Nanobody design against a bacterial plasmid stabilization protein

The starting design was a nanobody (VHH) set against a helical face of a bacterial plasmid stabilization protein and the strand beside it. All structures and binding effects described here were computed, and none was measured. Residues are numbered sequentially along each chain, without an antibody numbering scheme.

Target: MYKILIKKSAEKDIDGINEPYLSAIINDIESLKENPRNINVKKLVNKSNEYRLRVGDYRVLFFIEEEEKVIKISRVIHRKDAYK

Starting nanobody: QVQLQESGGGLVQPGGSLRLSCAASGLVPHIIAMSWYRQAPGKERELVATTAVRPDSEQYADSVKGRFTISRDNAKNTVSLQMNSLKPEDTAVYYCNLVNILGGVLQRYWGQGTQVTVSS

The two are predicted to dock like this:
């Protein structure tokens, strides 16, 4: 199983999210422990370790450090803000 | 190290009311959500009501909307569930749940549960 670490930037993002989205996001982040490459995950182009988890209209951005089996959640943003 | 203690369950007639309470023991930094779940015999555990730390961020299962009200006391780290117009279908063990972030790690805590029985 992977260890999940939430970076400070993602903690701030999470603090601003209301229900019902918050519970869904937490549950889907927790699912990454068992399968960080599930159907809702895509690898980001141009970066070797960067991924995006889709949760409705939100995107969870994360890195995988495979040797350590660590997932670092860097952002949790609404898809409208993902193009800025 | 965080312990959740539920109270307020019991036996009540249809149409009656109960108020559940859940208190977190110890220091609990960075709480992001507190929730009530329930599980009837032979069924999966289901979300009943949840509230984030932010004001006006409550959500309810469709089956309890208009009848149940979740409320939170941030000063005491407690969450309550006011259950009105109870039906036999509400019979279940009710569990308190808390999610926080400690040292960058999501933590999820469960209480031991409190039985609610709605019967004549």
């Amino acid at each position: 199983m992977y260890k999940i670490l939430i970076k400070k930037s993602a903690e701030k993002d999470i603090d601003g999210i209301n229900e019902p989205y918050l519970s869904a996001i937490i549950n889907d982040i927790e699912s990454l422990k068992e399968n960080p490459r599930n159907i809702n995950v895509k690898k980001l182009v141009n970066k070797s370790n960067e991924y995006r988890l889709r949760v409705g209209d939100y995107r969870v951005l994360f890195f995988i450090e495979e040797e350590e089996k660590v997932i670092k959640i860097s952002r949790v943003i609404h898809r409208k803000d993902a193009y800025k | 190290q965080v312990q959740l203690q539920e109270s307020g369950g019991g036996l009540v007639q249809p149409g009656g009311s109960l108020r559940l309470s859940c208190a977190a023991s110890g220091l609990v930094p960075h709480i992001i959500a507190m929730s009530w779940y329930r599980q009837a015999p032979g069924k999966e555990r289901e979300l009943v009501a949840t509230t984030a730390v932010r004001p006006d961020s409550e959500q309810y299962a469709d089956s309890v909307k208009g009848r149940f009200t979740i409320s939170r006391d941030n000063a005491k780290n407690t969450v309550s569930l006011q259950m009105n117009s109870l039906k036999p279908e509400d019979t279940a063990v009710y569990y308190c749940n808390l999610v926080n972030i400690l040292g960058g790690v999501l933590q999820r805590y469960w209480g031991q549960g409190t039985q609610v029985t709605v019967s004549s």

In CDR1, H30 hydrogen-bonded to target E11 and D15, and I32 lay against target I14. CDR2 covered a target loop and its flanks: T50 and S57 hydrogen-bonded to E19, R54 hydrogen-bonded to N18 and rested on G16, and Q59 met E19 and P20. In CDR3, G104 made a backbone-to-backbone hydrogen bond with I6 of the target strand, while V99, I101 and L106 contacted target I26, E11 and I6, respectively. R108 formed a hydrogen bond with target N27 and a salt bridge with target E30. Each candidate was made from the best design so far, called the template, and compared with it.

The first candidate, R54L/L106P, ranked lower than the template. L54 lay along target G16, I17 and N18 but could not supply arginine's hydrogen bond, and binder S57 lost its hold on target N18 and E19. P106 still reached target I6 and added I4, though proline restricts the backbone. Either mutation could have been responsible.

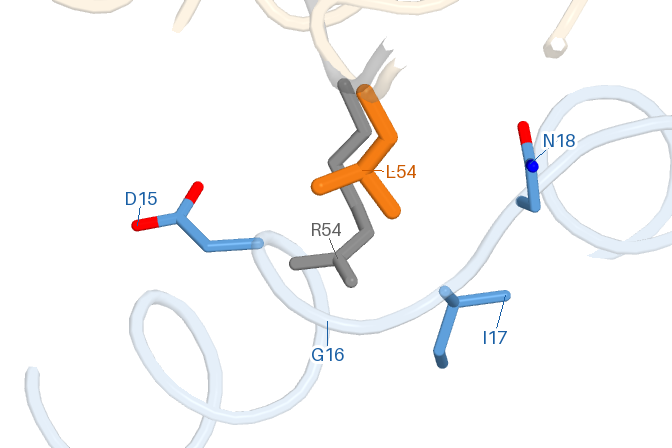
R54L beside target D15, G16, I17 and N18, with the old side chain in gray, the new one in orange and target residues in blue. Dashes in these pictures mark polar contacts in a single prediction; the text follows the consensus of the predictions, so the two can differ.

I101F/G104K scored far below the template. The phenylalanine spread over target I6, E11 and I14, and K104 kept the backbone bond to target I6. New hydrogen bonds appeared at target S23 and D15, but binder S57 let go of target N18 and E19, and Q59 left target P20. Added bulk in CDR3 may have disturbed the seating of CDR2.

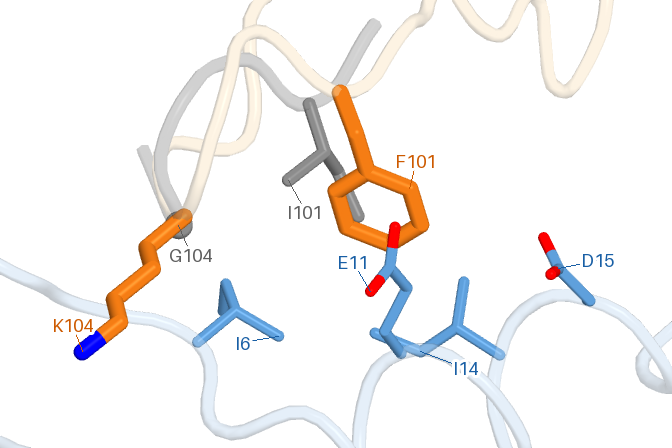
I101F and G104K with target I6, E11, I14 and D15.

I101Q/L106V was predicted to be severely damaging. The model could not place this candidate reliably, so there were no new contacts to read. Making one CDR3 side chain polar and shortening another plausibly weakened the nonpolar cover around target I6 and the stem of target E11.

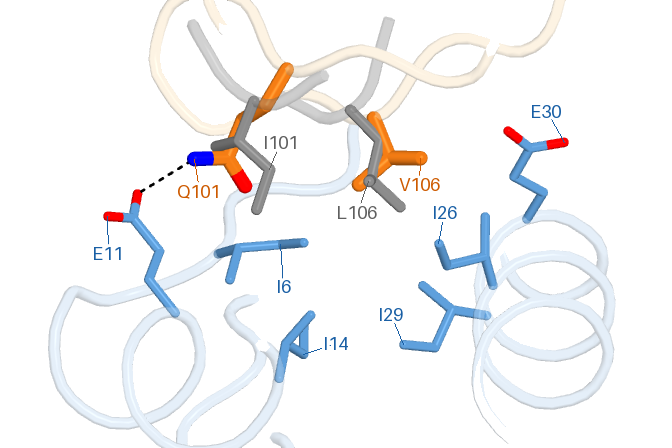
L106V and I101Q with target I6, E11, I14, I26, I29 and E30.

R54E/G103N ranked about level with the template. E54 gave up arginine's contacts with target G16 and N18 and put a negative charge near target D15. N103 had no consistent partner, where glycine had only grazed target L5. That even a charge reversal was accommodated suggested that position 54 contributed little.

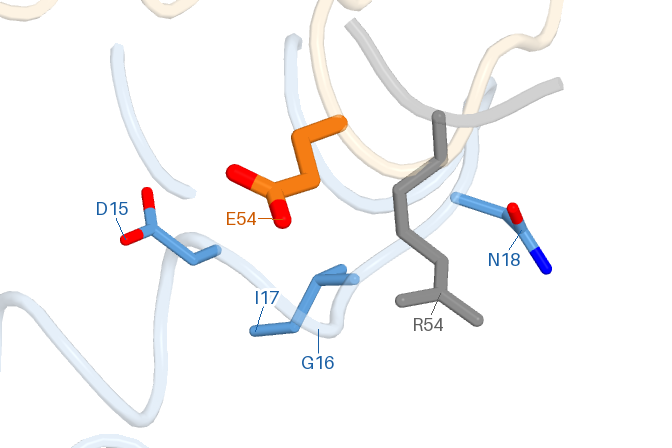
R54E near target D15, G16, I17 and N18.

R54K alone was predicted to be tolerated, with no clear gain. Lysine kept the positive charge but only brushed target D15, G16 and N18, so the hydrogen bond to N18 appeared dispensable. The starting design remained the template.

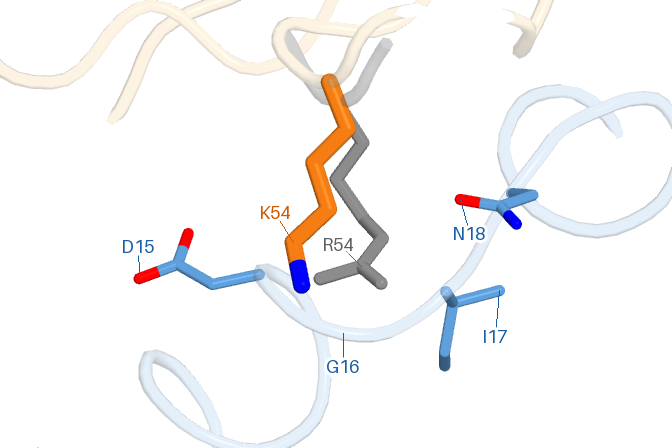
R54K near target D15, G16, I17 and N18.

G104V/R108Y ranked far lower, and no dependable binding pose emerged. A branched valine may fit poorly where the glycine backbone met target I6, and tyrosine cannot reproduce arginine's salt bridge to target E30. The two effects could not be separated.

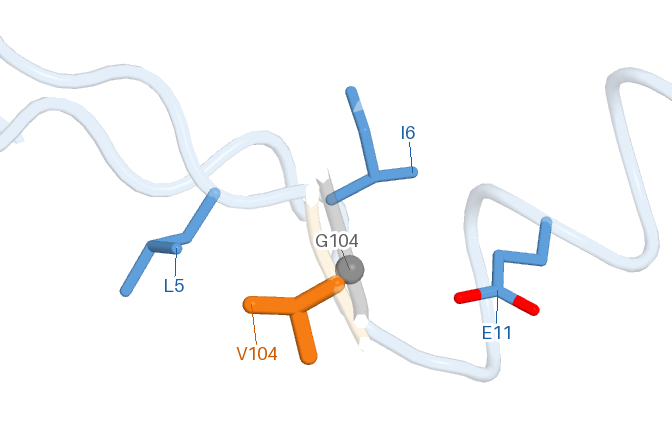
G104V, laid onto the earlier design's pose, with target L5, I6 and E11.

A33I, in CDR1, was predicted to be advantageous. Alanine had scarcely reached target E19 and L22, whereas isoleucine settled against L22 and S23 on the target helix. The larger nonpolar side chain probably filled space that alanine had left open. This candidate became the template.

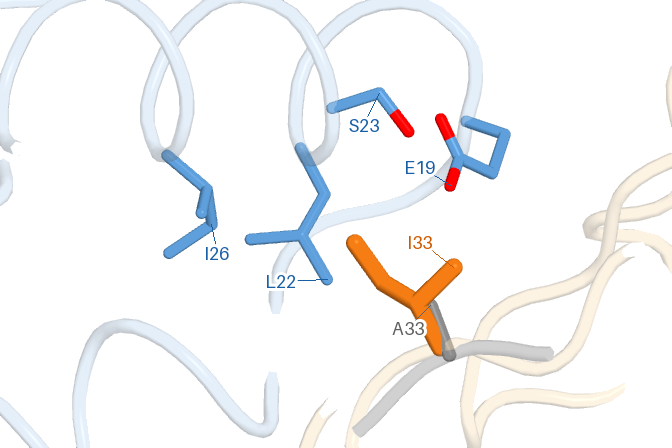
A33I facing target E19, L22, S23 and I26.

I33L/A52L scored below the new template. L33 kept target L22 but traded S23 for E19, and L52 pressed against target N18, E19 and L22, where alanine had made only glancing contact. Hydrogen bonds from binder H30 to target E11 and from binder T50 to target E19 disappeared. Two leucines converging on the same spot may have crowded it.

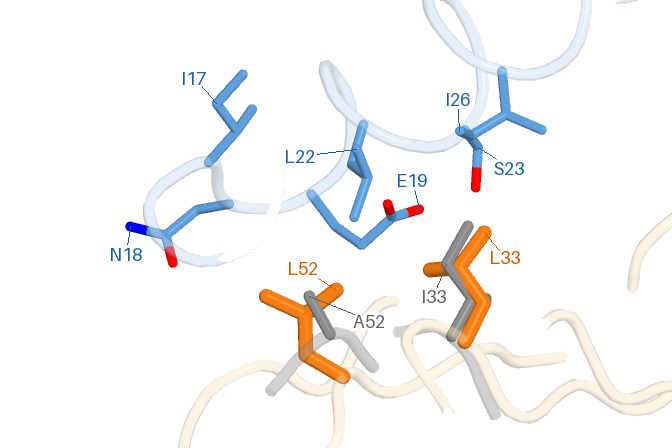
I33L and A52L with target I17, N18, E19, L22, S23 and I26.

With S57R/L106Q, the ranking fell steeply. R57 lost serine's hydrogen bond to the backbone of target E19 and found no lasting replacement. Q106 exchanged leucine's nonpolar contacts with target I6 and I26 for a hydrogen bond to target E30. The pose shifted, and binder R54 and Q59 also lost contacts. The new polar bond evidently did not make up for these losses.

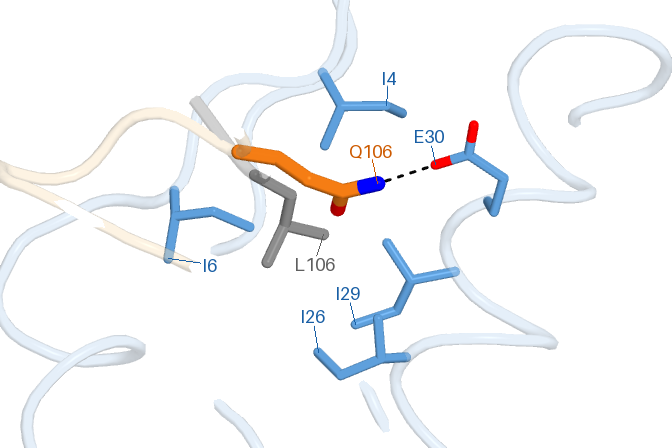
L106Q with target I4, I6, I26, I29 and E30.

I33R/R108Q ranked lower. R33 hydrogen-bonded to target S23 but no longer lay against L22, and the neutral Q108 lost the salt bridge to target E30. Binder L106 also slipped off target I26. Both the lost nonpolar contact and the lost charge pair were plausible causes.

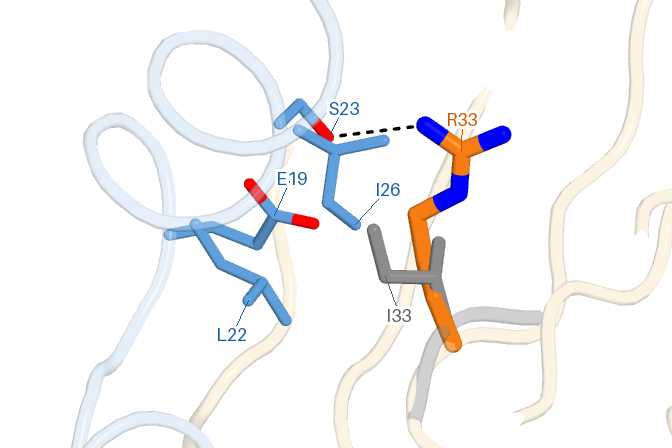
I33R facing target E19, L22, S23 and I26.

The CDR2 combination T51F/R54H/S57D/Q59E scored about the same as the template. F51 stayed at the fringe of target E19, and H54 turned to target D15. D57 kept the backbone bond to target E19 and added one to N18, while E59 preserved glutamine's contacts. Binder A52 and P55 gained contacts with the target loop, but H30 lost target E11 and D15. Gains and losses may have cancelled, and these mutations were not kept.

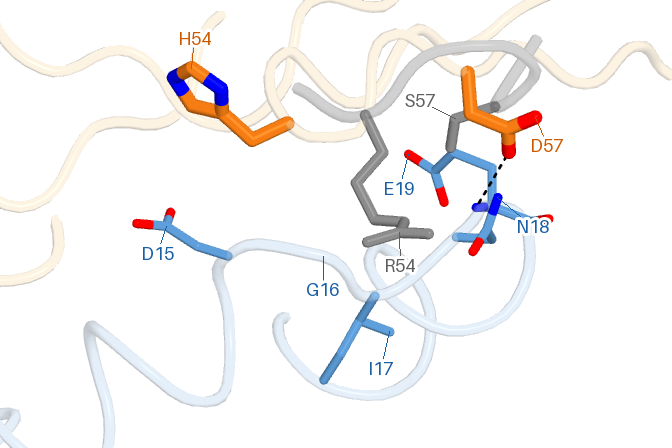
R54H and S57D along target D15, G16, I17, N18 and E19.

R54K/Q107E ranked higher and became the template. K54 rested on target G16 and N18 without arginine's hydrogen bond, and binder V53 gained contact with target D15. Position 107 had no consistent target contact before or after. R54K alone had been neutral on an earlier template, which hinted at a role for Q107E, but that mutation was never isolated and the contacts did not clearly explain the gain.

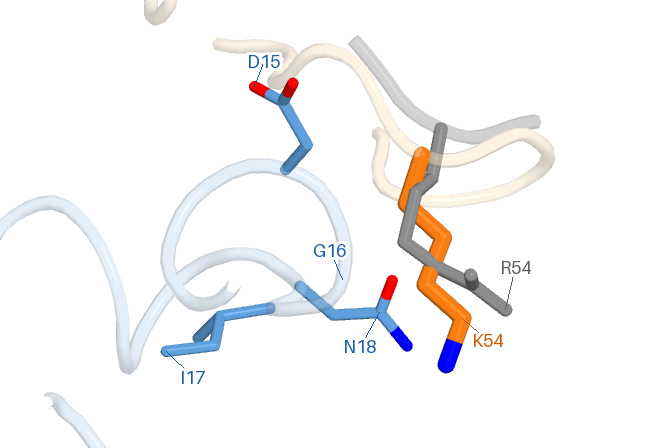
R54K beside target D15, G16, I17 and N18.

G103S left the ranking essentially unchanged and was not retained. Serine, like glycine, only skimmed target L5, consistent with a position at the rim of the interface.

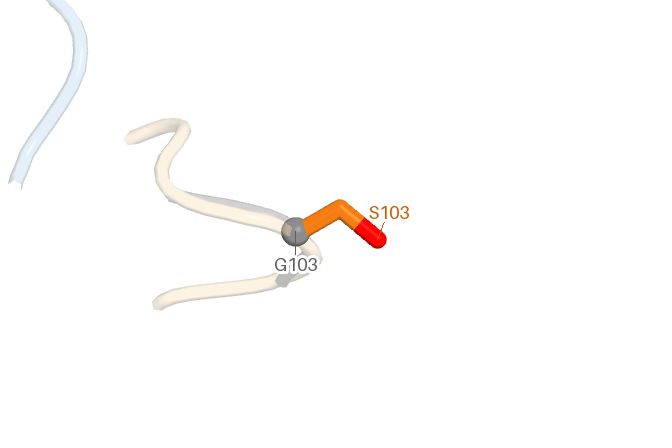
G103S, with no target residue close enough to be drawn.

I33W/S57Q was predicted to be strongly damaging. Tryptophan reached target L22, S23 and I26, and Q57 maintained serine's contact with target N18. However, binder I32 lost target I26, T50 lost its hydrogen bond to target E19, and V53 left target D15. The large ring may have displaced its neighbors, although the longer side chain at 57 could also have contributed.

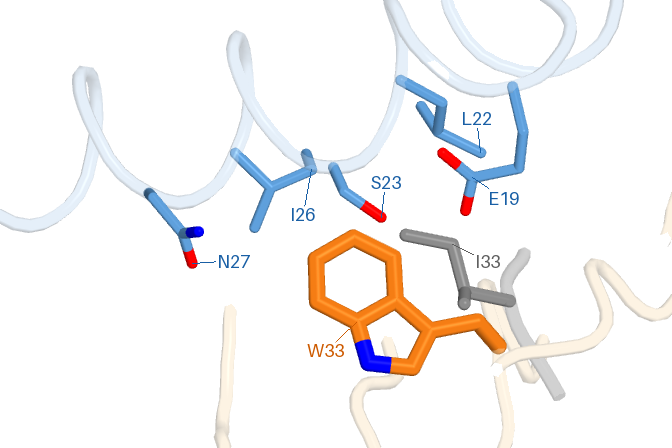
I33W facing target E19, L22, S23, I26 and N27.

E58I scored on a par with the template and was set aside. Neither side chain engaged the target consistently. Contacts from binder V53 to target D15 and from L106 to target I6 dropped out without an evident penalty.

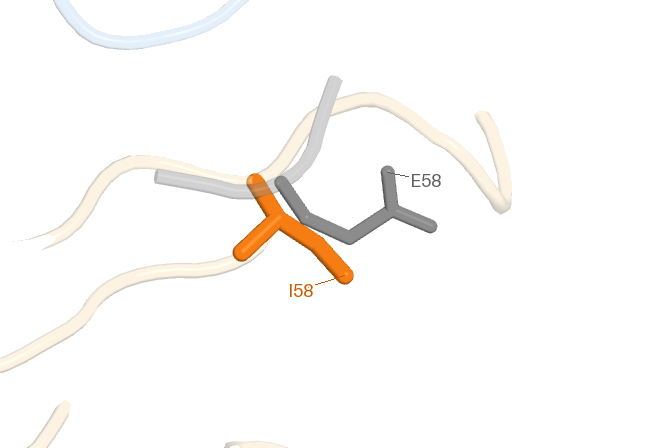
E58I, with no target residue close enough to be drawn.

P29A/A52G/E58I/N100Q scored above the template and replaced it. Binder positions 29 and 100 stayed clear of steady contact, while G52 and I58 only grazed the target near E19. Binder I33 now extended to target I26, although H30 lost its hydrogen bond to target E11 and Q59 left target E19. Extra room or flexibility in the loops may have let I33 sit more fully against the helix. E58I alone had been neutral, and no single mutation could be credited.

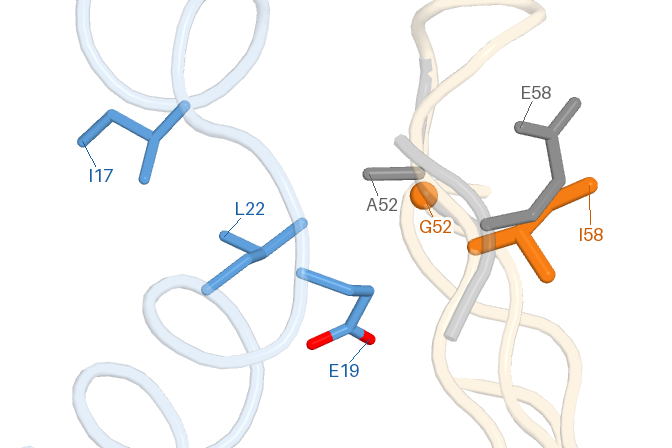
A52G and E58I near target I17, E19 and L22.

This last candidate was the best overall. It carried P29A/A33I/A52G/R54K/E58I/N100Q/Q107E, ranked far higher than the starting design, and had a confidently predicted interface.

Final nanobody: QVQLQESGGGLVQPGGSLRLSCAASGLVAHIIIMSWYRQAPGKERELVATTGVKPDSIQYADSVKGRFTISRDNAKNTVSLQMNSLKPEDTAVYYCNLVQILGGVLERYWGQGTQVTVSS

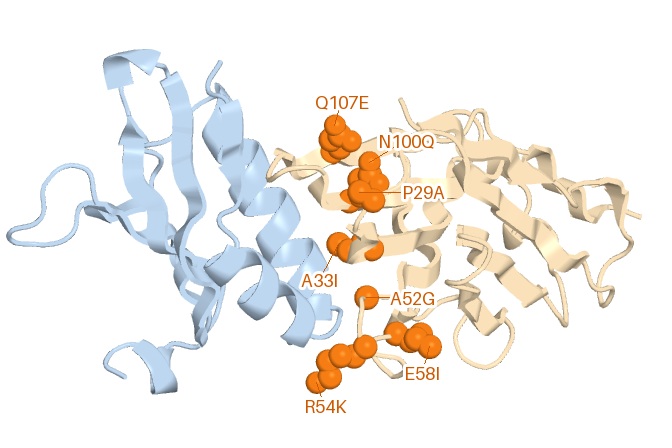
The final complex, with the target in pale blue, the nanobody in pale orange and side chains that differ from the start as orange spheres.

Against this target, the predictions favor medium-sized nonpolar side chains over the helical face and adjoining strand. The clearest case was isoleucine at binder position 33, covering target L22, S23 and I26, the only mutation that improved the ranking by itself. Binder I32, I101 and L106 completed this surface over target I6, I14 and I26. Around it, the favored design kept H30 bonded to target D15, short polar side chains at 50 and 57 bonded to target E19, the G104 backbone paired with target I6, and a positive R108 opposite target E30. Position 52 stayed small, while 54, 58 and 103 accepted substitutions.

The predictions disfavor leucine, arginine or tryptophan at binder position 33, bulk at 52 or 104, long side chains at 57, replacement of I101 or L106, and loss of the charge at 108. Each of these was tried only alongside another mutation, so the individual warnings are inferences. Extra contacts from a larger side chain often came with losses elsewhere, and the predictions favor filling the space at target L22 without unseating the surrounding loops.